Scientist: The target is thioredoxin from Pseudomonadota: MSEHNAVKTVSDASFESDVLQASQPVLLDFWAQWCAPCKQIAPILEELAQTYQGVQIAKINVEQHPATAARFGVRGIPTLILFKNGAVVEQIVGAPSKAKLEAFLEQHLSL

The starting nanobody, numbered sequentially along its chain, is: EVQLQASGGGLVQPGGSLRLSCAASGITSLIIAMSWYRQAPGKQREVVATILSDGSTKYQDSVEGRFTISRDMAKNTVYLQMNSLKPEDTAVYFCNAELERGLVYTYWGQGTQVTVSS

Here is the predicted structure of the unmutated complex.
Amino acid sequence: MSEHNAVKTVSDASFESDVLQASQPVLLDFWAQWCAPCKQIAPILEELAQTYQGVQIAKINVEQHPATAARFGVRGIPTLILFKNGAVVEQIVGAPSKAKLEAFLEQHLSL
Amino acid sequence: EVQLQASGGGLVQPGGSLRLSCAASGITSLIIAMSWYRQAPGKQREVVATILSDGSTKYQDSVEGRFTISRDMAKNTVYLQMNSLKPEDTAVYFCNAELERGLVYTYWGQGTQVTVSS
Repeated sequence: MSEHNAVKTVSDASFESDVLQASQPVLLDFWAQWCAPCKQIAPILEELAQTYQGVQIAKINVEQHPATAARFGVRGIPTLILFKNGAVVEQIVGAPSKAKLEAFLEQHLSL
Repeated sequence: EVQLQASGGGLVQPGGSLRLSCAASGITSLIIAMSWYRQAPGKQREVVATILSDGSTKYQDSVEGRFTISRDMAKNTVYLQMNSLKPEDTAVYFCNAELERGLVYTYWGQGTQVTVSS
């Protein structure tokens, strides 16, 4: 059962199936354990996962799973990348406000 | 340009010791944390030990009491003293640094192989 109210954990091993082959758009959060701004946006992402049913919100720890970050050129975190039909649609670098994330999702999703 | 140089790996018998070193150069901003990770064949990379900017340390349960992370702040060098080594400690060990420059940036050294076998 898919959880509308949960941020999905992605690994380097699961990235292809969880993100590129996903049937819905995926907003992927690149984060790390000791990154304070990453932790600042984490509760916002949990809230948006409960609010937006047309997207799967997911996260990947770049220190445990460095290959995916390298593949997409992610150098600074947090970075959020929106994937749709196996392709990058857009990204946000940094820790955006909830309002900015909402506008971003509304701009890029057919809600 | 930030560079991390890891060294000190090798082949040891069970019960032996090794000391890994990770020298950081090109540091122009605050180092938030330096860590050692390890990755065994077919396994996910996992954190072994971390030393934070305030000097506090954290360890994976399986190595606590056997491994000690320390640093020389003048040299921007982090060490991992590995005692009472076991075959399950066999892995490639990587050092990692997290720096704050508006965003948080992560840097990796090249791995150093540790092999524990009789």

All structures and outcomes here are computed by modelling, not measured.

The first candidate is p.Leu103Ile, in the binder's CDR3. Is it predicted to improve binding, or is it a liability?

Colleague: Leu103 has no dependable contacts, since the starting design has no reliable placement on the target. The replacement is a predicted liability. Its placement is also uncertain, so contacts offer no explanation, and the starting design remains the reference.

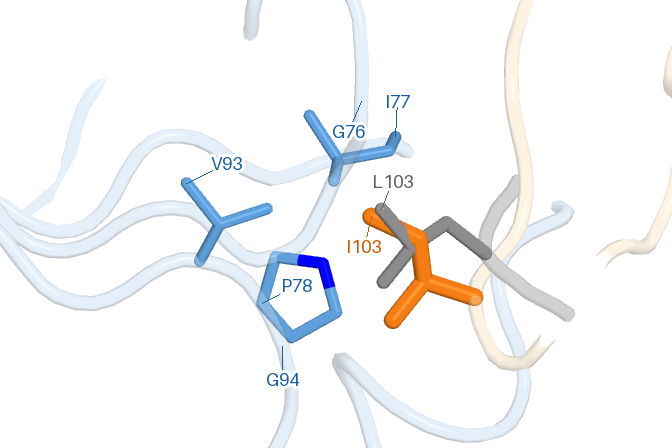
The p.Leu103Ile site near target Gly76, Ile77, Pro78, Val93 and Gly94, with the old side chain gray, the new one orange and target residues blue. Each close-up shows one of several predicted models, with close polar atoms joined by dashes; some don't hold up in repeat predictions, and the text doesn't count them.

Scientist: Is p.Leu103His, at that same position, tolerated without loss of predicted affinity?

Colleague: No, predicted affinity is lost. Histidine is more polar than leucine, but with neither design convincingly docked, I can't tie the loss to a contact.

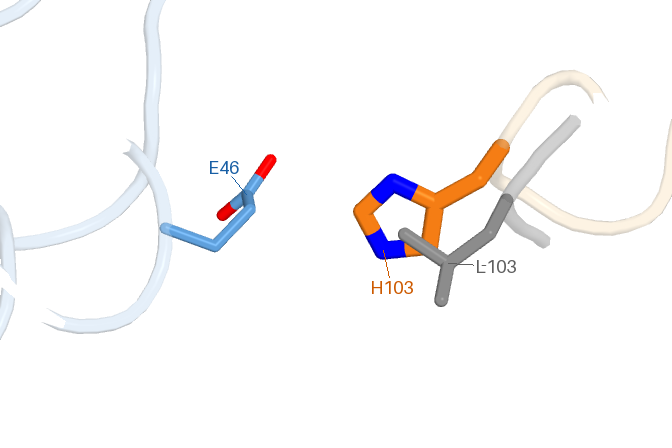
The p.Leu103His site with target Glu46, the old binder superimposed on the new pose.

Scientist: Would p.Leu52Tyr, in CDR2, hurt the binder's grip?

Colleague: Leu52 likewise has no trustworthy contacts. The replacement is predicted to improve the grip, and this candidate becomes the reference. Tyr52 lies against target Trp34 and hydrogen-bonds to target Glu63. Its ring and hydroxyl plausibly help settle the binder by engaging a nonpolar surface and an acid together.

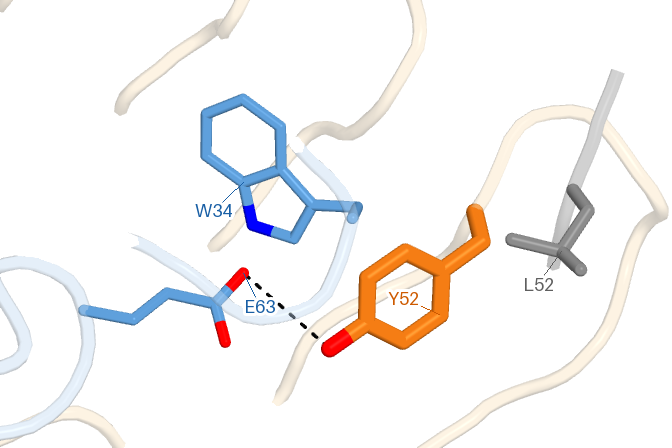
The p.Leu52Tyr site with target Trp34 and Glu63.

Scientist: Which way does predicted affinity move with p.Thr106Leu, in CDR3?

Colleague: Thr106 shares a backbone hydrogen bond with target Arg75. Predicted affinity moves upward, and Leu106 joins Tyr52 in the reference. The backbone bond survives and leucine reaches target Val62, although binder Tyr37 stops packing against target Glu63. A longer, nonpolar side chain probably covers this patch better.

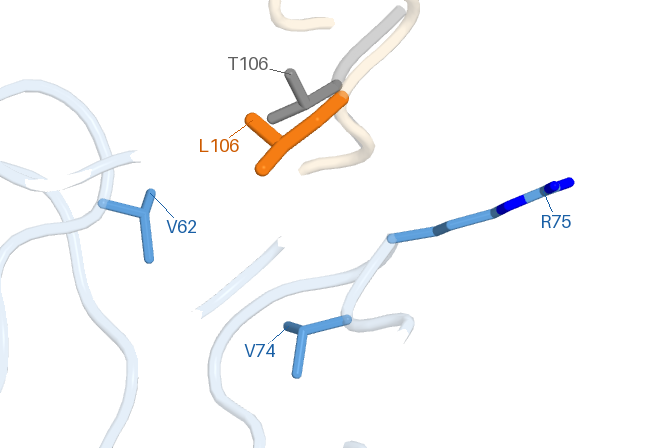
The p.Thr106Leu site with target Val62, Val74 and Arg75.

Scientist: Is the interaction likely to be reinforced by p.Ser53Arg + p.Tyr105Asn + p.Leu106Ser?

Colleague: In CDR2, Ser53 grazes target Trp34. In CDR3, Tyr105 rests on target Gly76, and Leu106 holds target Val62 and Arg75. The interaction is likely undermined, and severely. No reliable pose remains. Losing nonpolar surface from CDR3 may contribute, but the three effects can't be separated.

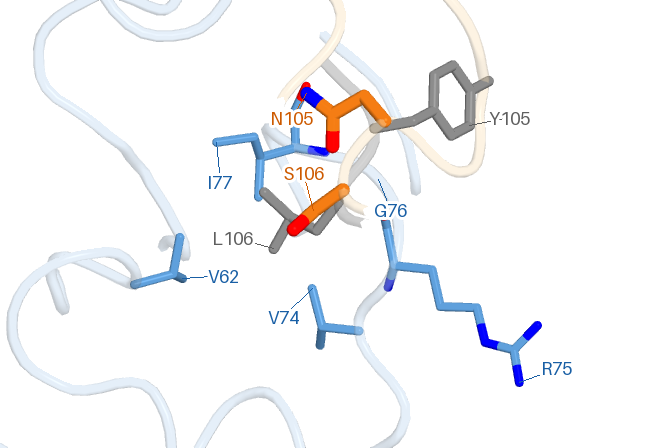
The p.Leu106Ser and p.Tyr105Asn sites with target Val62, Val74, Arg75, Gly76 and Ile77, the variant superimposed on the earlier design's pose.

Scientist: Does p.Asp54Ile + p.Glu100Trp + p.Tyr105Gln improve predicted binding, or is it a liability?

Colleague: Asp54 in CDR2 sits against target Trp34, Glu100 in CDR3 brushes target Ala36, and Tyr105 meets target Gly76. The set is a major predicted liability. The binder no longer docks convincingly, which leaves no contacts to show which replacement is responsible.

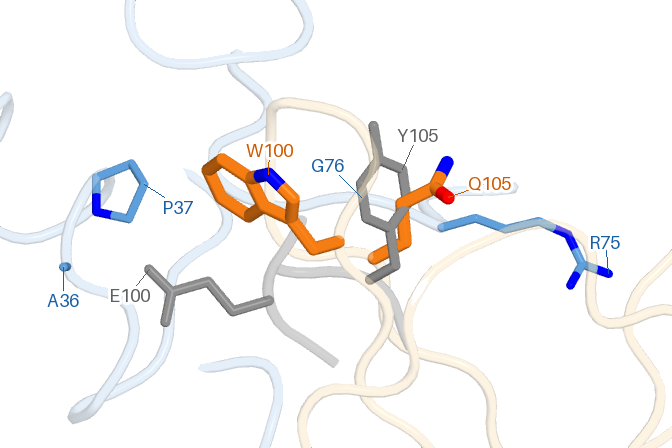
The p.Tyr105Gln and p.Glu100Trp sites with target Ala36, Pro37, Arg75 and Gly76.

Scientist: Is p.Ser56Phe + p.Glu98Ser + p.Leu103Tyr tolerated without loss of affinity?

Colleague: Ser56 in CDR2 skims target Trp34. In CDR3, Glu98 presses against target Glu63, bringing two negative charges close, and Leu103 lies on target Gly94. Predicted affinity drops sharply, and the placement becomes uncertain. Any relief from removing the acid may be outweighed by two bulky new rings, though that is conjecture.

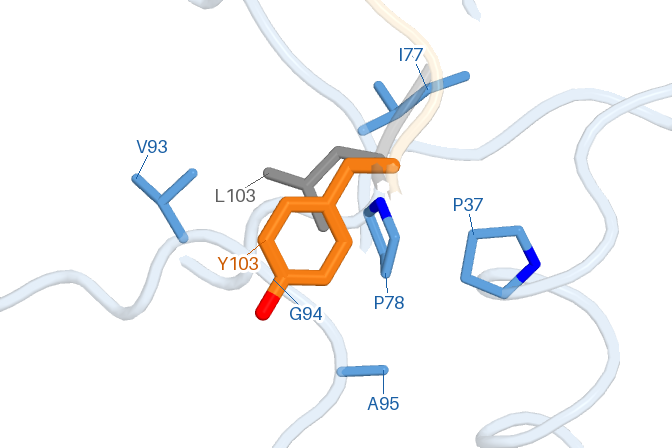
The p.Leu103Tyr site with target Pro37, Ile77, Pro78, Val93, Gly94 and Ala95.

Scientist: Would p.Val104Glu, in CDR3, hurt the grip?

Colleague: Val104 nestles against target Cys35 and Ile77 and shares a backbone hydrogen bond with the latter. Yes, predicted binding weakens greatly. The binder adopts another pose, with Glu104 only grazing target Pro37 and Ile77. This spot at thioredoxin's active site is largely nonpolar, so burying a charge there is probably too costly.

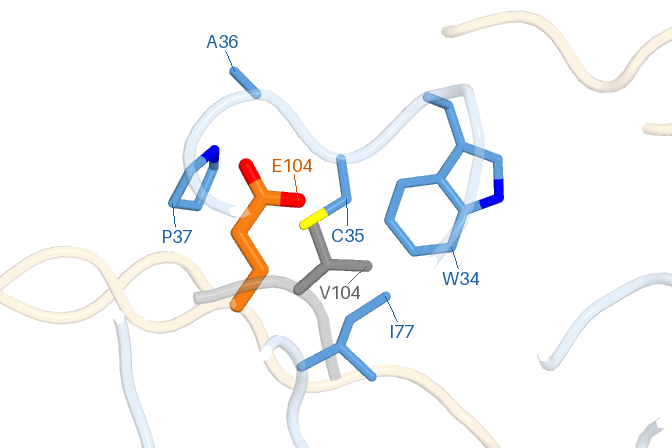
The p.Val104Glu site with target Trp34, Cys35, Ala36, Pro37 and Ile77.

Scientist: Where does predicted affinity go with p.Asp54Glu + p.Tyr105Arg + p.Leu106Gly?

Colleague: The original residues touch the target at Trp34, at Gly76, and at Val62 and Arg75, respectively. Predicted affinity goes steeply downward, with no dependable pose. Glycine may loosen the stretch that pairs with the target's backbone, and arginine may be repelled by target Arg75, but neither is tested alone.

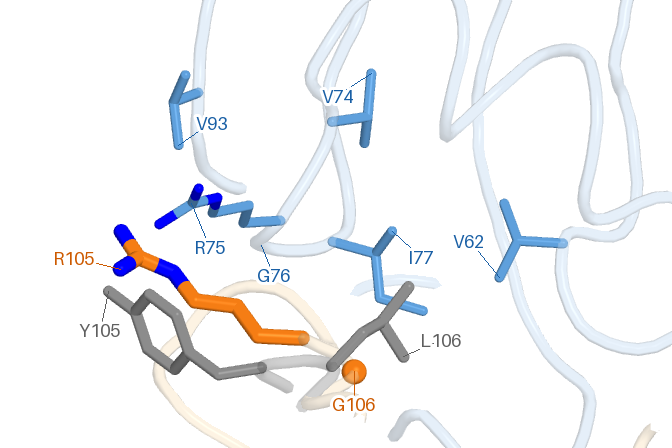
The p.Leu106Gly and p.Tyr105Arg sites with target Val62, Val74, Arg75, Gly76, Ile77 and Val93, the variant superimposed on the earlier design's pose.

Scientist: Is the interaction likely to be reinforced by p.Ile32Met + p.Ser53Asn + p.Gly102Phe?

Colleague: Ile32 in CDR1 and Ser53 both lightly touch target Trp34, while Gly102 in CDR3 brushes target Pro37. No, it is likely undermined. The pose shifts, Phe102 settles on target Pro37, and Met32 and Asn53 make no stable contact. Binder Tyr37 and Arg45 now meet target Trp34, and binder Arg101 forms a backbone hydrogen bond with target Ala95.

However, binder Tyr52 leaves target Trp34, and binder Tyr37 loses both target Pro66 and its hydrogen bond to the backbone of target Glu63. The new contacts apparently don't repay those losses.

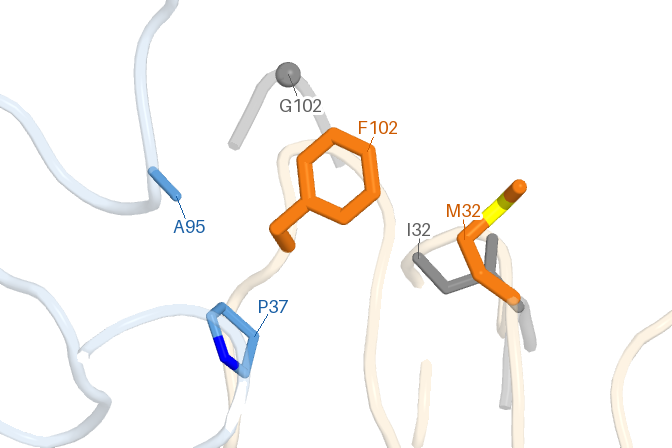
The p.Gly102Phe and p.Ile32Met sites with target Pro37 and Ala95, the old binder superimposed on the new pose.

Scientist: Is p.Tyr52Leu + p.Glu98Ala + p.Leu103Ile a predicted improvement or a liability?

Colleague: Tyr52 engages target Trp34 and Glu63, Glu98 crowds that same acid, and Leu103 rests on target Gly94. Predicted binding improves greatly, making this the reference, with Leu106 retained. Leu52, Ala98 and binder Ala33 all pack against target Trp34, while Ile103 covers target Gly76 and Pro78. Target Glu63 gains a hydrogen bond from binder Thr50 and packing from binder Val47. Binder Asp54, Tyr105 and Leu106 give up their packing on target Trp34, Gly76 and Val62, respectively.

Scientist: Yet Ile103 fares worse in the starting design, and Leu52 undoes an earlier gain. How does that fit?

Colleague: A replacement's value can depend on its neighbours. Removing the repulsion between binder Glu98 and target Glu63 is an attractive explanation, with Thr50 taking over the tyrosine's hydrogen bond. Still, the credit belongs to the combination.

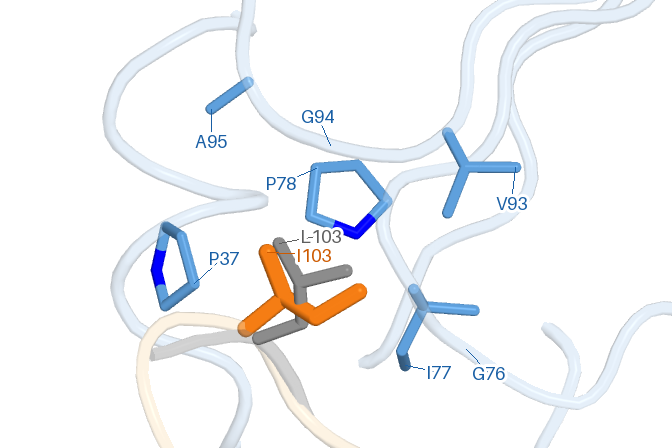
The p.Leu103Ile site with target Pro37, Gly76, Ile77, Pro78, Val93, Gly94 and Ala95.

Scientist: Is p.Ile32Ala tolerated without loss of affinity?

Colleague: Ile32 now lies against target Trp34. Yes, predicted affinity is essentially unchanged, and the reference keeps isoleucine. Alanine scarcely reaches the ring, suggesting that this contact is peripheral and other binder residues cover the tryptophan adequately.

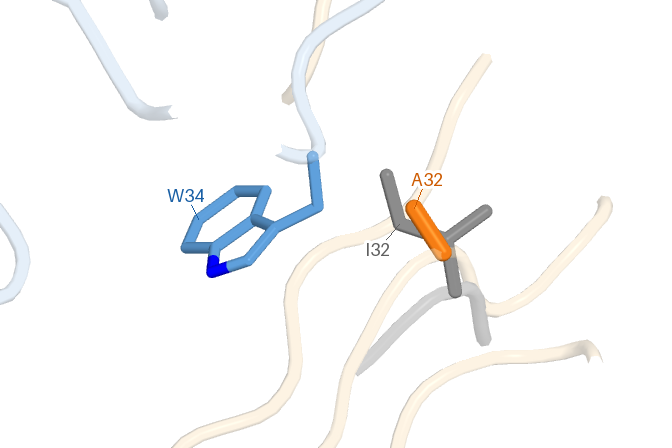
The p.Ile32Ala site with target Trp34.

Scientist: Would p.Ser35Tyr, in CDR1, hurt the grip?

Colleague: Ser35 only just touches target Glu63. Yes, predicted binding weakens greatly. Tyrosine packs against target Trp34 and Glu63, but binder Val47 loses target Glu63 and binder Trp108 loses target Pro66. The large ring probably acts as a wedge, holding the framework away from the target.

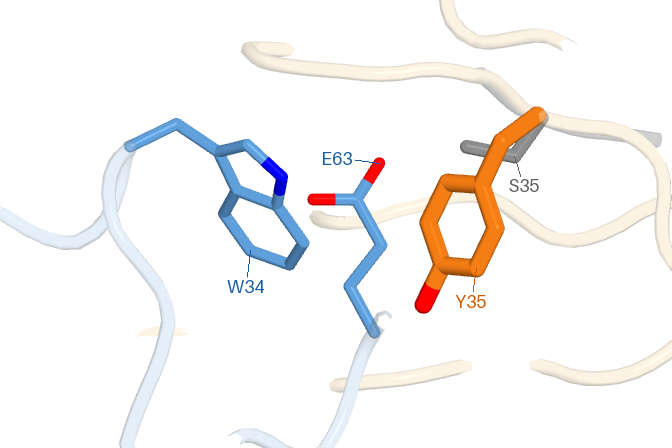
The p.Ser35Tyr site with target Trp34 and Glu63.

Scientist: Which direction does predicted affinity take with p.Tyr105Ser?

Colleague: In this reference, Tyr105 merely skims target Arg75 and Gly76. Predicted affinity stays about level, so tyrosine is kept. Serine skims the same residues. Binder Leu106 gains packing on target Arg75, while binder Ile103 loses it on target Gly76 and Pro78. The ring seems dispensable here, which cautions against blaming position 105 for the earlier combined losses.

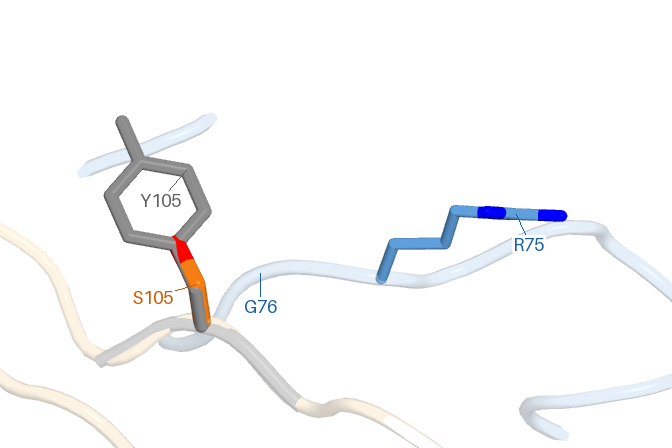
The p.Tyr105Ser site with target Arg75 and Gly76.

Scientist: Is the interaction likely to be reinforced by p.Thr50Val + p.Ala98Val + p.Tyr105Asp?

Colleague: Thr50 in CDR2 hydrogen-bonds to target Glu63, Ala98 meets target Trp34, and Tyr105 brushes target Arg75 and Gly76. No, it is likely undermined badly, and no credible pose survives. Valine lacks the hydroxyl that Thr50 offers the acid, but either of the other replacements could also be responsible.

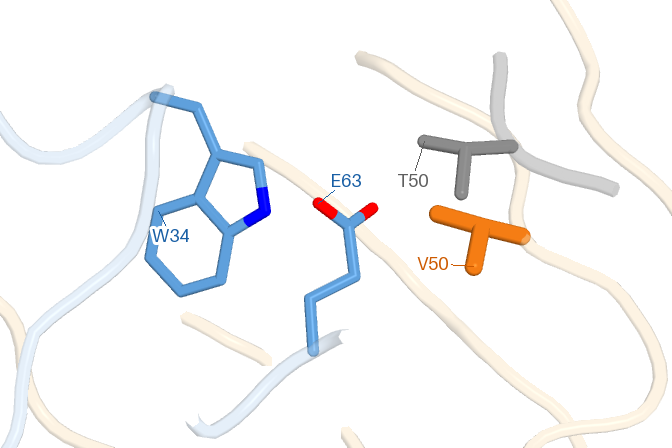
The p.Thr50Val site with target Trp34 and Glu63.

Scientist: Does p.Ala98Val alone improve predicted binding, or is it a liability?

Colleague: Ala98 fits against target Trp34, and the replacement is a large predicted liability. Valine still touches that ring, but binder Ala33 loses it, while binder Tyr105 and Leu106 gain packing on target Gly76 and Ile77, respectively. The branched side chain probably disturbs a tight fit. It could account for the preceding loss, though that doesn't clear the other two replacements.

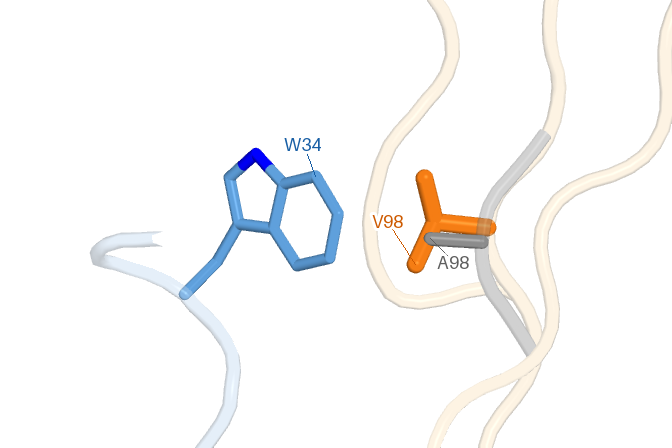
The p.Ala98Val site with target Trp34.

Scientist: Which design comes out best overall?

Colleague: The one differing from the start by p.Glu98Ala + p.Leu103Ile + p.Thr106Leu. Its predicted binding is far better, and its interface is confidently modelled.

Its sequence is: EVQLQASGGGLVQPGGSLRLSCAASGITSLIIAMSWYRQAPGKQREVVATILSDGSTKYQDSVEGRFTISRDMAKNTVYLQMNSLKPEDTAVYFCNAALERGIVYLYWGQGTQVTVSS

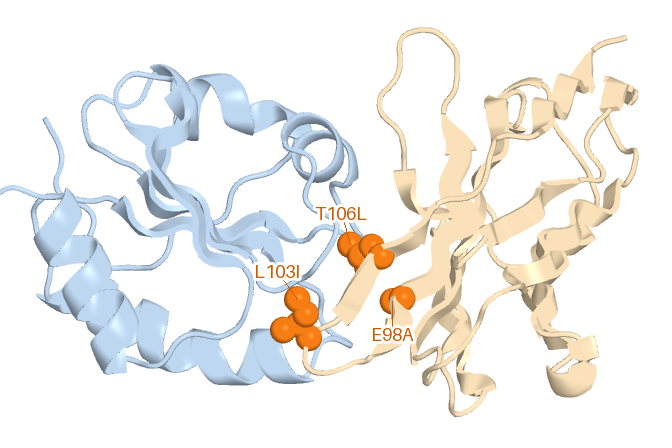
The whole final complex, with the target pale blue, the binder pale orange and side chains that differ from the start as orange spheres.

Scientist: So what does this target want from a binder?

Colleague: The predictions favor a close, nonpolar surround for target Trp34, supplied by binder Ala33, Leu52, Ala98, Val104 and Leu106, with Ile32 less important. Val104 also contacts target Cys35, Pro37 and Ile77, and Ile103 covers target Gly76 and Pro78. Backbone hydrogen bonds from binder positions 104 and 106 to target Ile77 and Arg75 anchor CDR3.

Around target Glu63, they favor neutral hydrogen-bond donors: binder Thr50, and binder Tyr37 for its backbone, with Val47 packed alongside. The framework's Tyr37, Arg45 and Trp108 rest on target Pro66.

The predictions argue against an acid at binder position 104, probably one at 98, and extra bulk at 35 or 98, whereas 32 and 105 each tolerate a smaller side chain. A new contact is a poor trade when it displaces those already holding the interface together.